Client: The target is an IS110 family transposase from Lachnospiraceae, possibly just one domain of it. Its site combines a helix with neighbouring loop and strand residues.

The target sequence is: MIIVGIDVAKDKHDCFITNTDGEVLFKSFSFTNKLDGFDELYQKIESVMEDSSKVKVGLEATGHYSYNLLGYLLDKGLPTYVINPLHTNLYRKSL

The starting binder is a nanobody: QVQLAESGGGLVQPGGSLRLSCSASGGDFEDYVMGWYRQAPGKQRELVASIYDIGTIITNYADSVKGRFTISRDNVEKRVYLEMNNLKPEDTAVYYCNANDSDGNYWGQGTQVTVSS

The predicted pose of the binder on its target:
Amino acid sequence: MIIVGIDVAKDKHDCFITNTDGEVLFKSFSFTNKLDGFDELYQKIESVMEDSSKVKVGLEATGHYSYNLLGYLLDKGLPTYVINPLHTNLYRKSL
Amino acid sequence: QVQLAESGGGLVQPGGSLRLSCSASGGDFEDYVMGWYRQAPGKQRELVASIYDIGTIITNYADSVKGRFTISRDNVEKRVYLEMNNLKPEDTAVYYCNANDSDGNYWGQGTQVTVSS
């Protein structure tokens, strides 16, 4: 199982790729919010995944900057989950 | 920067075998996901096989080559290999060595593989 964590921003995204054992397969890297950046992300995922059903992508985003990336990942057949950082921060502060 | 050089391509009959080799110089070879990609005329470049050593070996193969191709790496000699068996005409392509990590994505010049009677 491959875990892909993405911090979404306007012009570029920060990403890391791990397995479920917590091993870091790709430490933090950036890719542009454009098709060529998305293709570089996918190349890294494809090179370490068994198949698309063994991948979970988490997008941490607020607002619309994630829309093109989300569409790309779903079109590749990658299970993708969107997490609102503002909602997550409010929950953490209440604890 | 890593520099990659492929060798071992050539002309072979259907059902034949070839072994591709890729030598790497510069960079930290052990940090890379190493891979073989191929591109046939008029087609997109596609993953053939990849190998990553993180204390255990992670390999991945395109469905079209599973059971016929084997990727391996030698971290001491800084080489990656692709053993291709039972070759078919659809395997005809330029084969590229690739090294990929968090900082960079590097390609060799390619080696031609032609499978024809």

How do the two meet?

Consultant: Every structure and effect here comes from a structure prediction model, with no binding measurements behind it. Numbering is sequential along each chain, not an antibody scheme. The binder's framework, CDR2 and CDR3 meet the target helix at Q43, K44, E46 and S47, while all three CDRs reach the target loop running from E23 to K27. Each candidate is compared with the template, meaning the best design so far.

Client: What does N105D in CDR3 do?

Consultant: It is predicted to be very damaging. Binder N105 hydrogen-bonds to target Q43, and with aspartate the nanobody cannot be placed reliably. The shape is similar, so the likely trouble is the added charge or the lost hydrogen-bond donor.

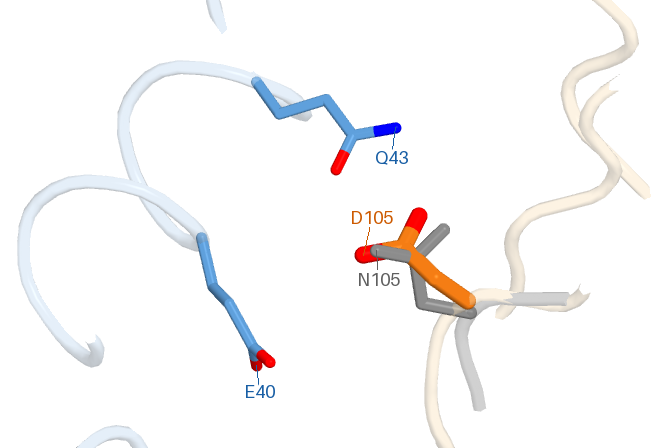
N105D overlaid on the template's pose, with the old side chain gray, the new one orange, and target E40 and Q43 blue. The close-ups each come from a single predicted structure, whose polar contacts are dashed; the description keeps to bonds found in a majority of the models.

Client: And S50T, in CDR2?

Consultant: That candidate scores below the template. Binder S50 lies against target S47 and hydrogen-bonds to its backbone. Threonine keeps the hydroxyl, yet the binding arrangement becomes uncertain, perhaps because its extra methyl crowds a close contact.

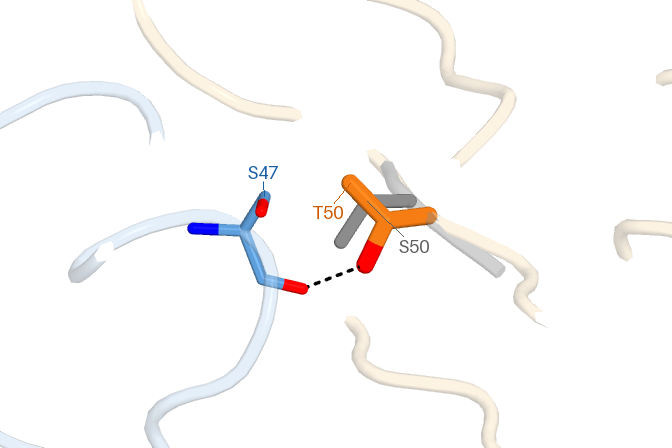
S50T beside target S47.

Client: How does I54M fare in the same loop?

Consultant: Predicted affinity is much lower. Binder I54 rests against target E23 and L25, while methionine yields no dependable complex. Both are hydrophobic, which suggests that isoleucine's compact, branched shape matters too.

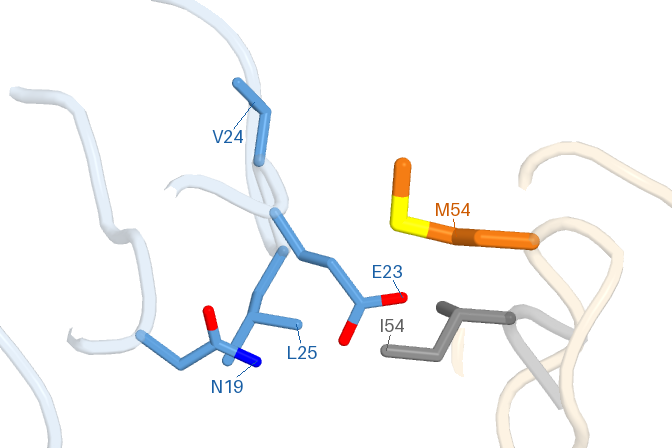
I54M with target N19, E23, V24 and L25.

Client: What about N98K in CDR3?

Consultant: The change is predicted to be very harmful. Binder N98 hydrogen-bonds to target Q43, and the lysine version has no clear placement. A long, charged side chain may fit poorly where several binder residues converge on one glutamine.

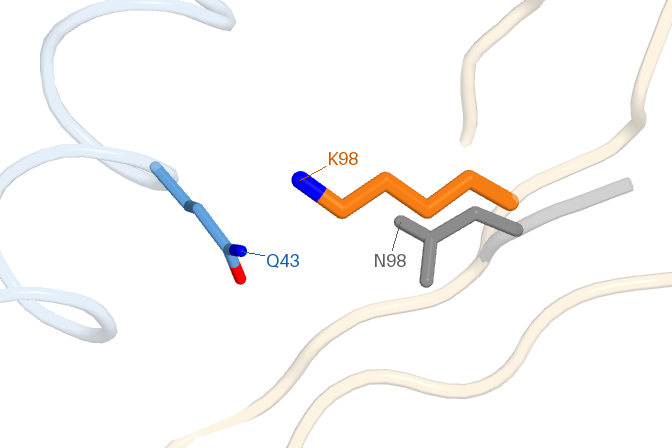
N98K next to target Q43.

Client: Back at binder position 105, what happens with N105G?

Consultant: It scores below the template. Glycine removes the amide that bonds to target Q43 and leaves the docking uncertain. The penalty is smaller than with aspartate, so losing the side chain may cost less than putting a negative charge there.

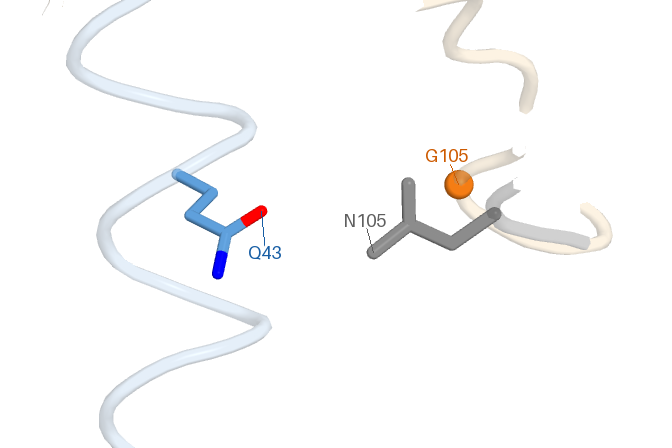
N105G near target Q43.

Client: Does V33I in CDR1 make a difference?

Consultant: Yes, predicted affinity is far lower. Binder V33 sits against target F26, a natural hydrophobic pairing. Isoleucine adds just one carbon, but no trustworthy complex emerges, so space beside the ring may be tight.

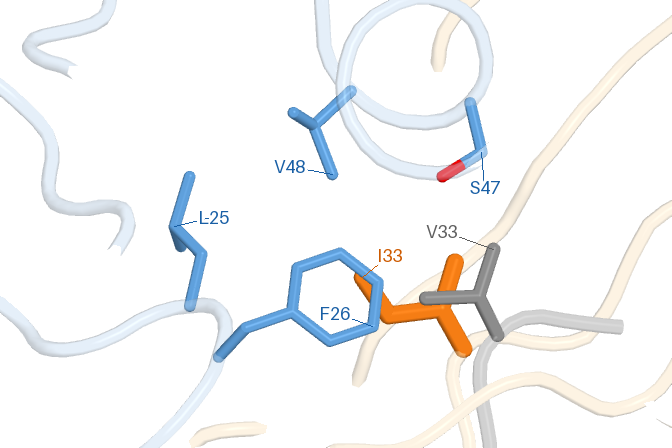
V33I among target L25, F26, S47 and V48.

Client: What is the prediction for I54H in CDR2?

Consultant: It scores far below the template. Isoleucine's contacts with target E23 and L25 give way to an unresolved binding mode. A flat, polar ring plausibly suits that patch poorly, and together with methionine it points to a need for isoleucine's shape.

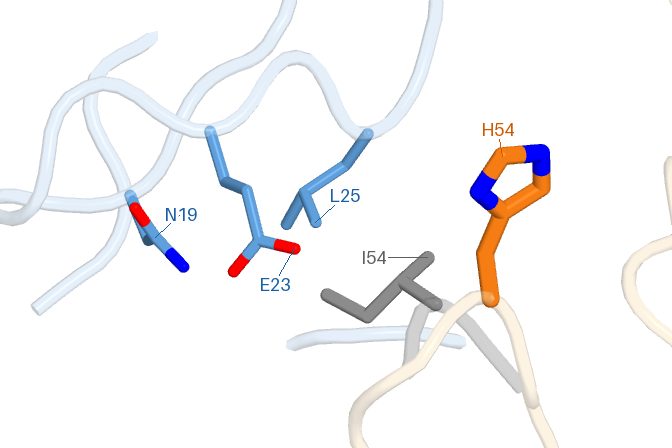
I54H overlaid on the template's pose, with target N19, E23 and L25.

Client: And N100Q in CDR3?

Consultant: This is predicted to be strongly damaging. Binder N100 hydrogen-bonds to target K44. Glutamine carries the same amide one carbon farther out, and the complex becomes doubtful, suggesting that reach counts as well as chemistry.

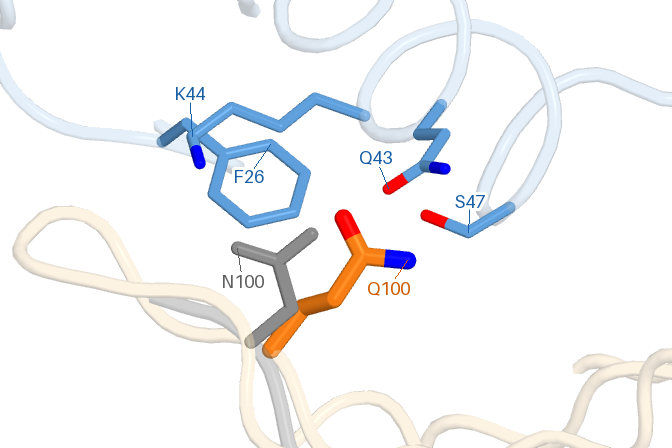
N100Q with target F26, Q43, K44 and S47.

Client: How about N98F, at the base of that loop?

Consultant: Predicted affinity is much lower. Phenylalanine cannot reproduce asparagine's side-chain hydrogen bond to target Q43, and the binder finds no convincing position. Like lysine, it may be too large for a spot suited to a small amide.

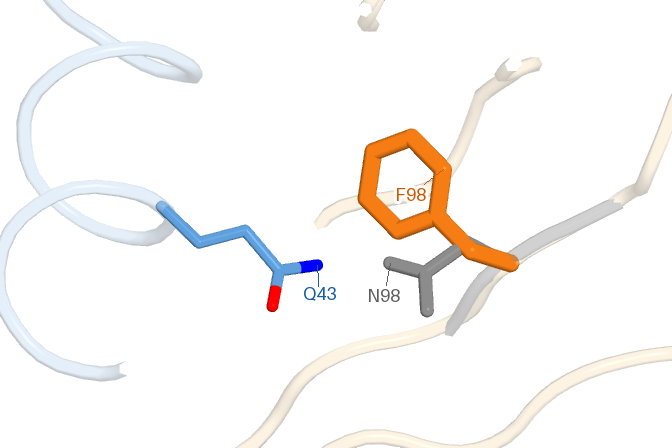
N98F overlaid on the template's pose beside target Q43.

Client: What comes of S102D, also in CDR3?

Consultant: It is predicted to be highly harmful. Binder S102 touches target K27 and hydrogen-bonds to its backbone, whereas aspartate gives no reliable arrangement. An acid near lysine sounds attractive, but a backbone partner may need serine's small hydroxyl, which can also donate a hydrogen bond.

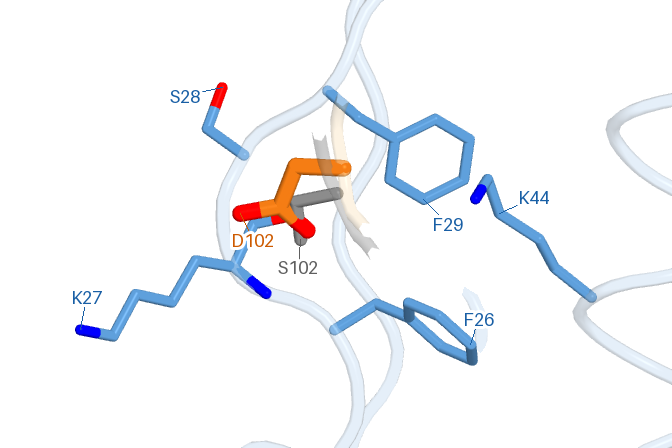
S102D with target F26, K27, S28, F29 and K44.

Client: And the neighbouring change, D101S?

Consultant: That one is predicted to be advantageous, and it becomes the template. Binder D101 bonds to target K44 through its own backbone. S101 only grazes target F26 and K44, but binder N100 now nestles against K44. Removing the carboxylate may let the loop settle differently, so the benefit could lie with the neighbour.

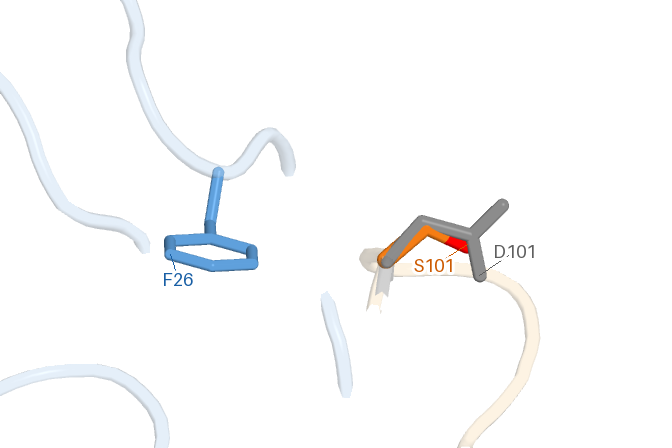
D101S beside target F26.

Client: On that template, what does I57T in CDR2 do?

Consultant: It scores far below the template. Binder I57 has no consistent contact with the target, yet threonine leaves the whole placement uncertain. The contacts do not explain this result.

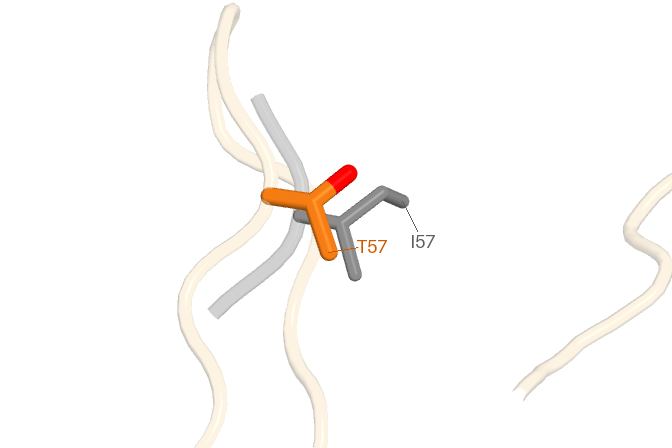
I57T, with no target residue close enough to be drawn.

Client: What about N105Q in CDR3?

Consultant: Predicted affinity is sharply lower. In this template, binder N105 hydrogen-bonds to target E40 and Q43, and glutamine keeps only the bond to Q43. Binder Y37 and N98 also lose their hydrogen bonds to Q43, and Y37 its packing there. A new contact between binder N100 and target F26 does not compensate. The longer side chain apparently disturbs a shared network.

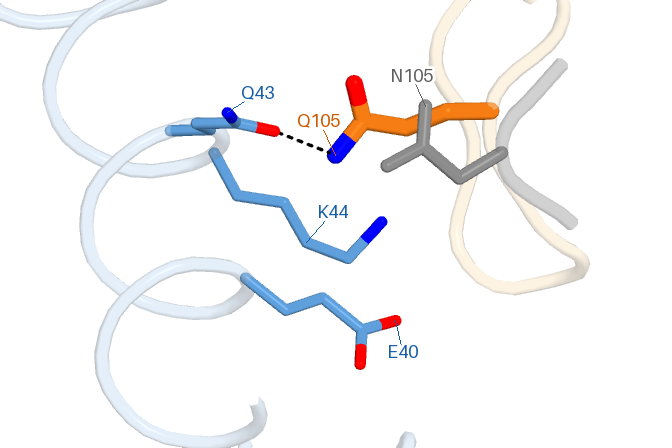
N105Q with target E40, Q43 and K44.

Client: How does S50E in CDR2 compare with the template?

Consultant: It is predicted to be severely damaging. Serine's close fit and hydrogen bond to the backbone of target S47 are replaced by an uncertain complex. Glutamate is long and charged, and its result agrees with threonine's in suggesting little spare room.

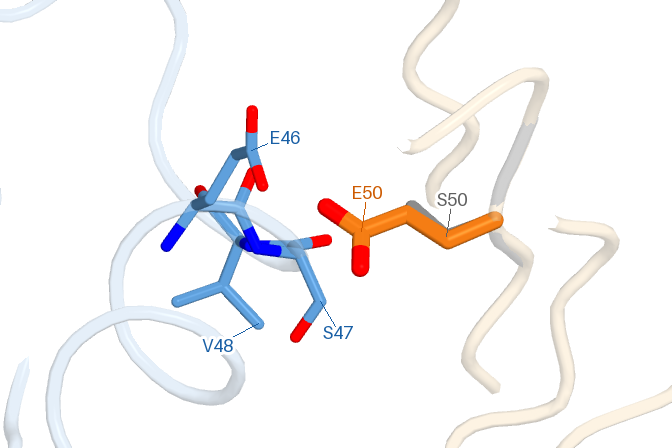
S50E overlaid on the template's pose, with target E46, S47 and V48.

Client: What happens with S101Q in CDR3?

Consultant: Predicted affinity is higher, so Q101 is carried forward. Where serine merely brushes target F26 and K44, glutamine lies against F26. Its longer, neutral side chain probably offers the aromatic ring more surface.

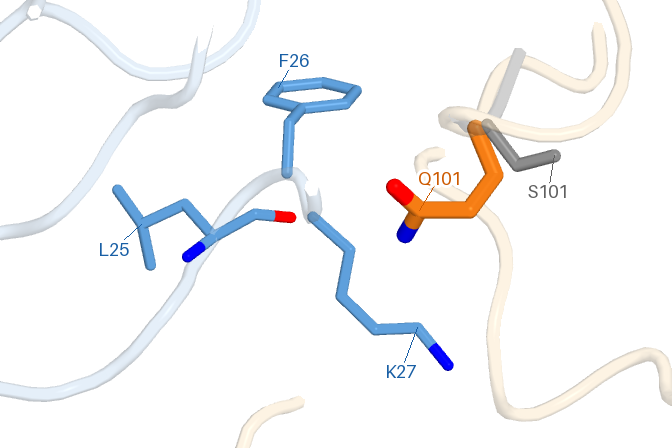
S101Q with target L25, F26 and K27.

Client: And I58L in CDR2?

Consultant: The change is predicted to be helpful and joins the template. Both side chains contact target V48. Nearby, binder N60 shifts a hydrogen bond from the backbone of target E46 to that of S47. Leucine's different branching may seat this region better against the end of the helix.

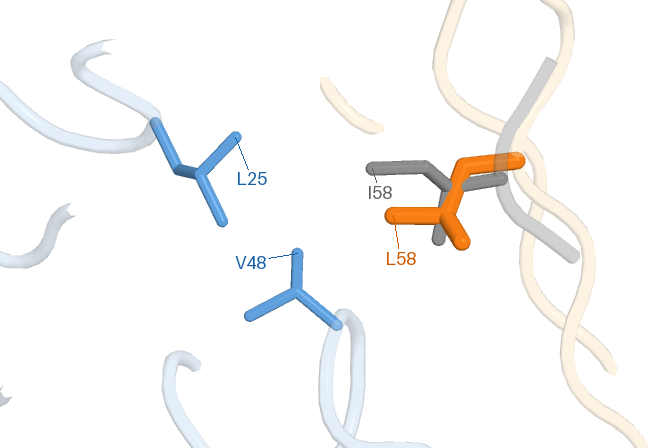
I58L with target L25 and V48.

Client: What does N100G in CDR3 give?

Consultant: It scores far below the template. Binder N100 both hydrogen-bonds to and leans against target K44, and with glycine no credible placement remains. Since glutamine also fares badly, this position seems to need a side chain of asparagine's reach.

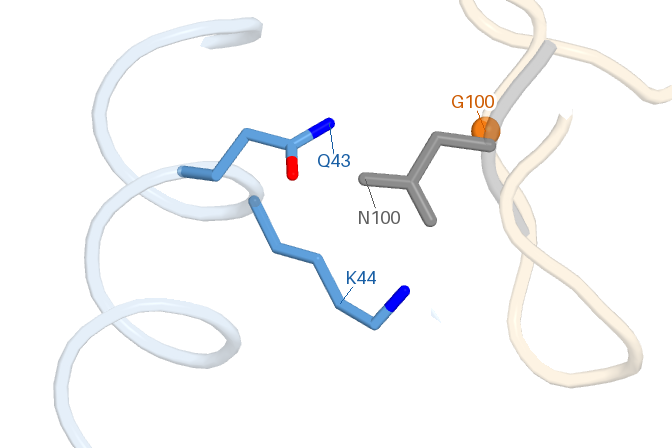
N100G near target Q43 and K44.

Client: Which design is best overall?

Consultant: The one carrying I58L/D101Q, with position 101 reached by way of serine. It scores far above the starting nanobody, and its interface is predicted with confidence.

Its sequence is: QVQLAESGGGLVQPGGSLRLSCSASGGDFEDYVMGWYRQAPGKQRELVASIYDIGTILTNYADSVKGRFTISRDNVEKRVYLEMNNLKPEDTAVYYCNANQSDGNYWGQGTQVTVSS

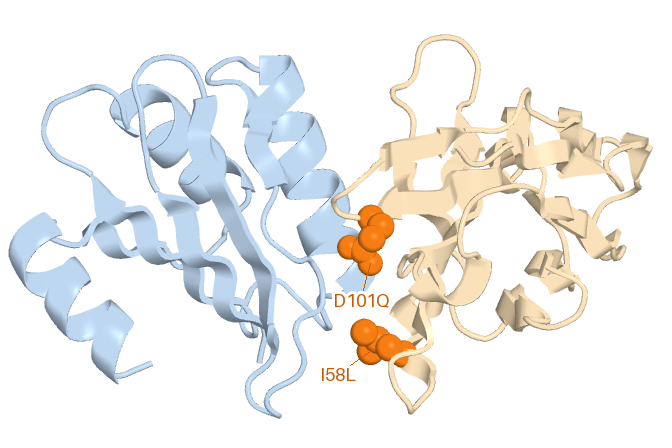
The whole final complex, with the target pale blue, the binder pale orange and the I58L/D101Q side chains as orange spheres.

Client: So what does this target want from a binder?

Consultant: The predictions favor a precisely fitted, uncharged polar surface along the helix. Target Q43 takes hydrogen bonds from binder Y37, N98 and N105, with W107 alongside, and target K44 pairs with binder N100. Asparagine beats every replacement tried at those three CDR3 positions. Binder S50, Y52, N60 and S102 bond to the target's backbone, with small hydroxyls preferred at 50 and 102.

For packing, the predictions favor binder V33 and a neutral Q101 against target F26, I54 against target E23 and L25, and L58 against target V48. Binder L47 also rests on target E46, though no alternative is tested there.

They argue against acids at binder positions 50, 102 and 105, larger side chains at 33, 50, 98, 100 and 105, and glycine at 100 or 105. They also favor keeping isoleucine at 54 and 57. Even one added carbon can be costly at the established contacts, while the predicted gains come from adjusting positions 58 and 101 beside them.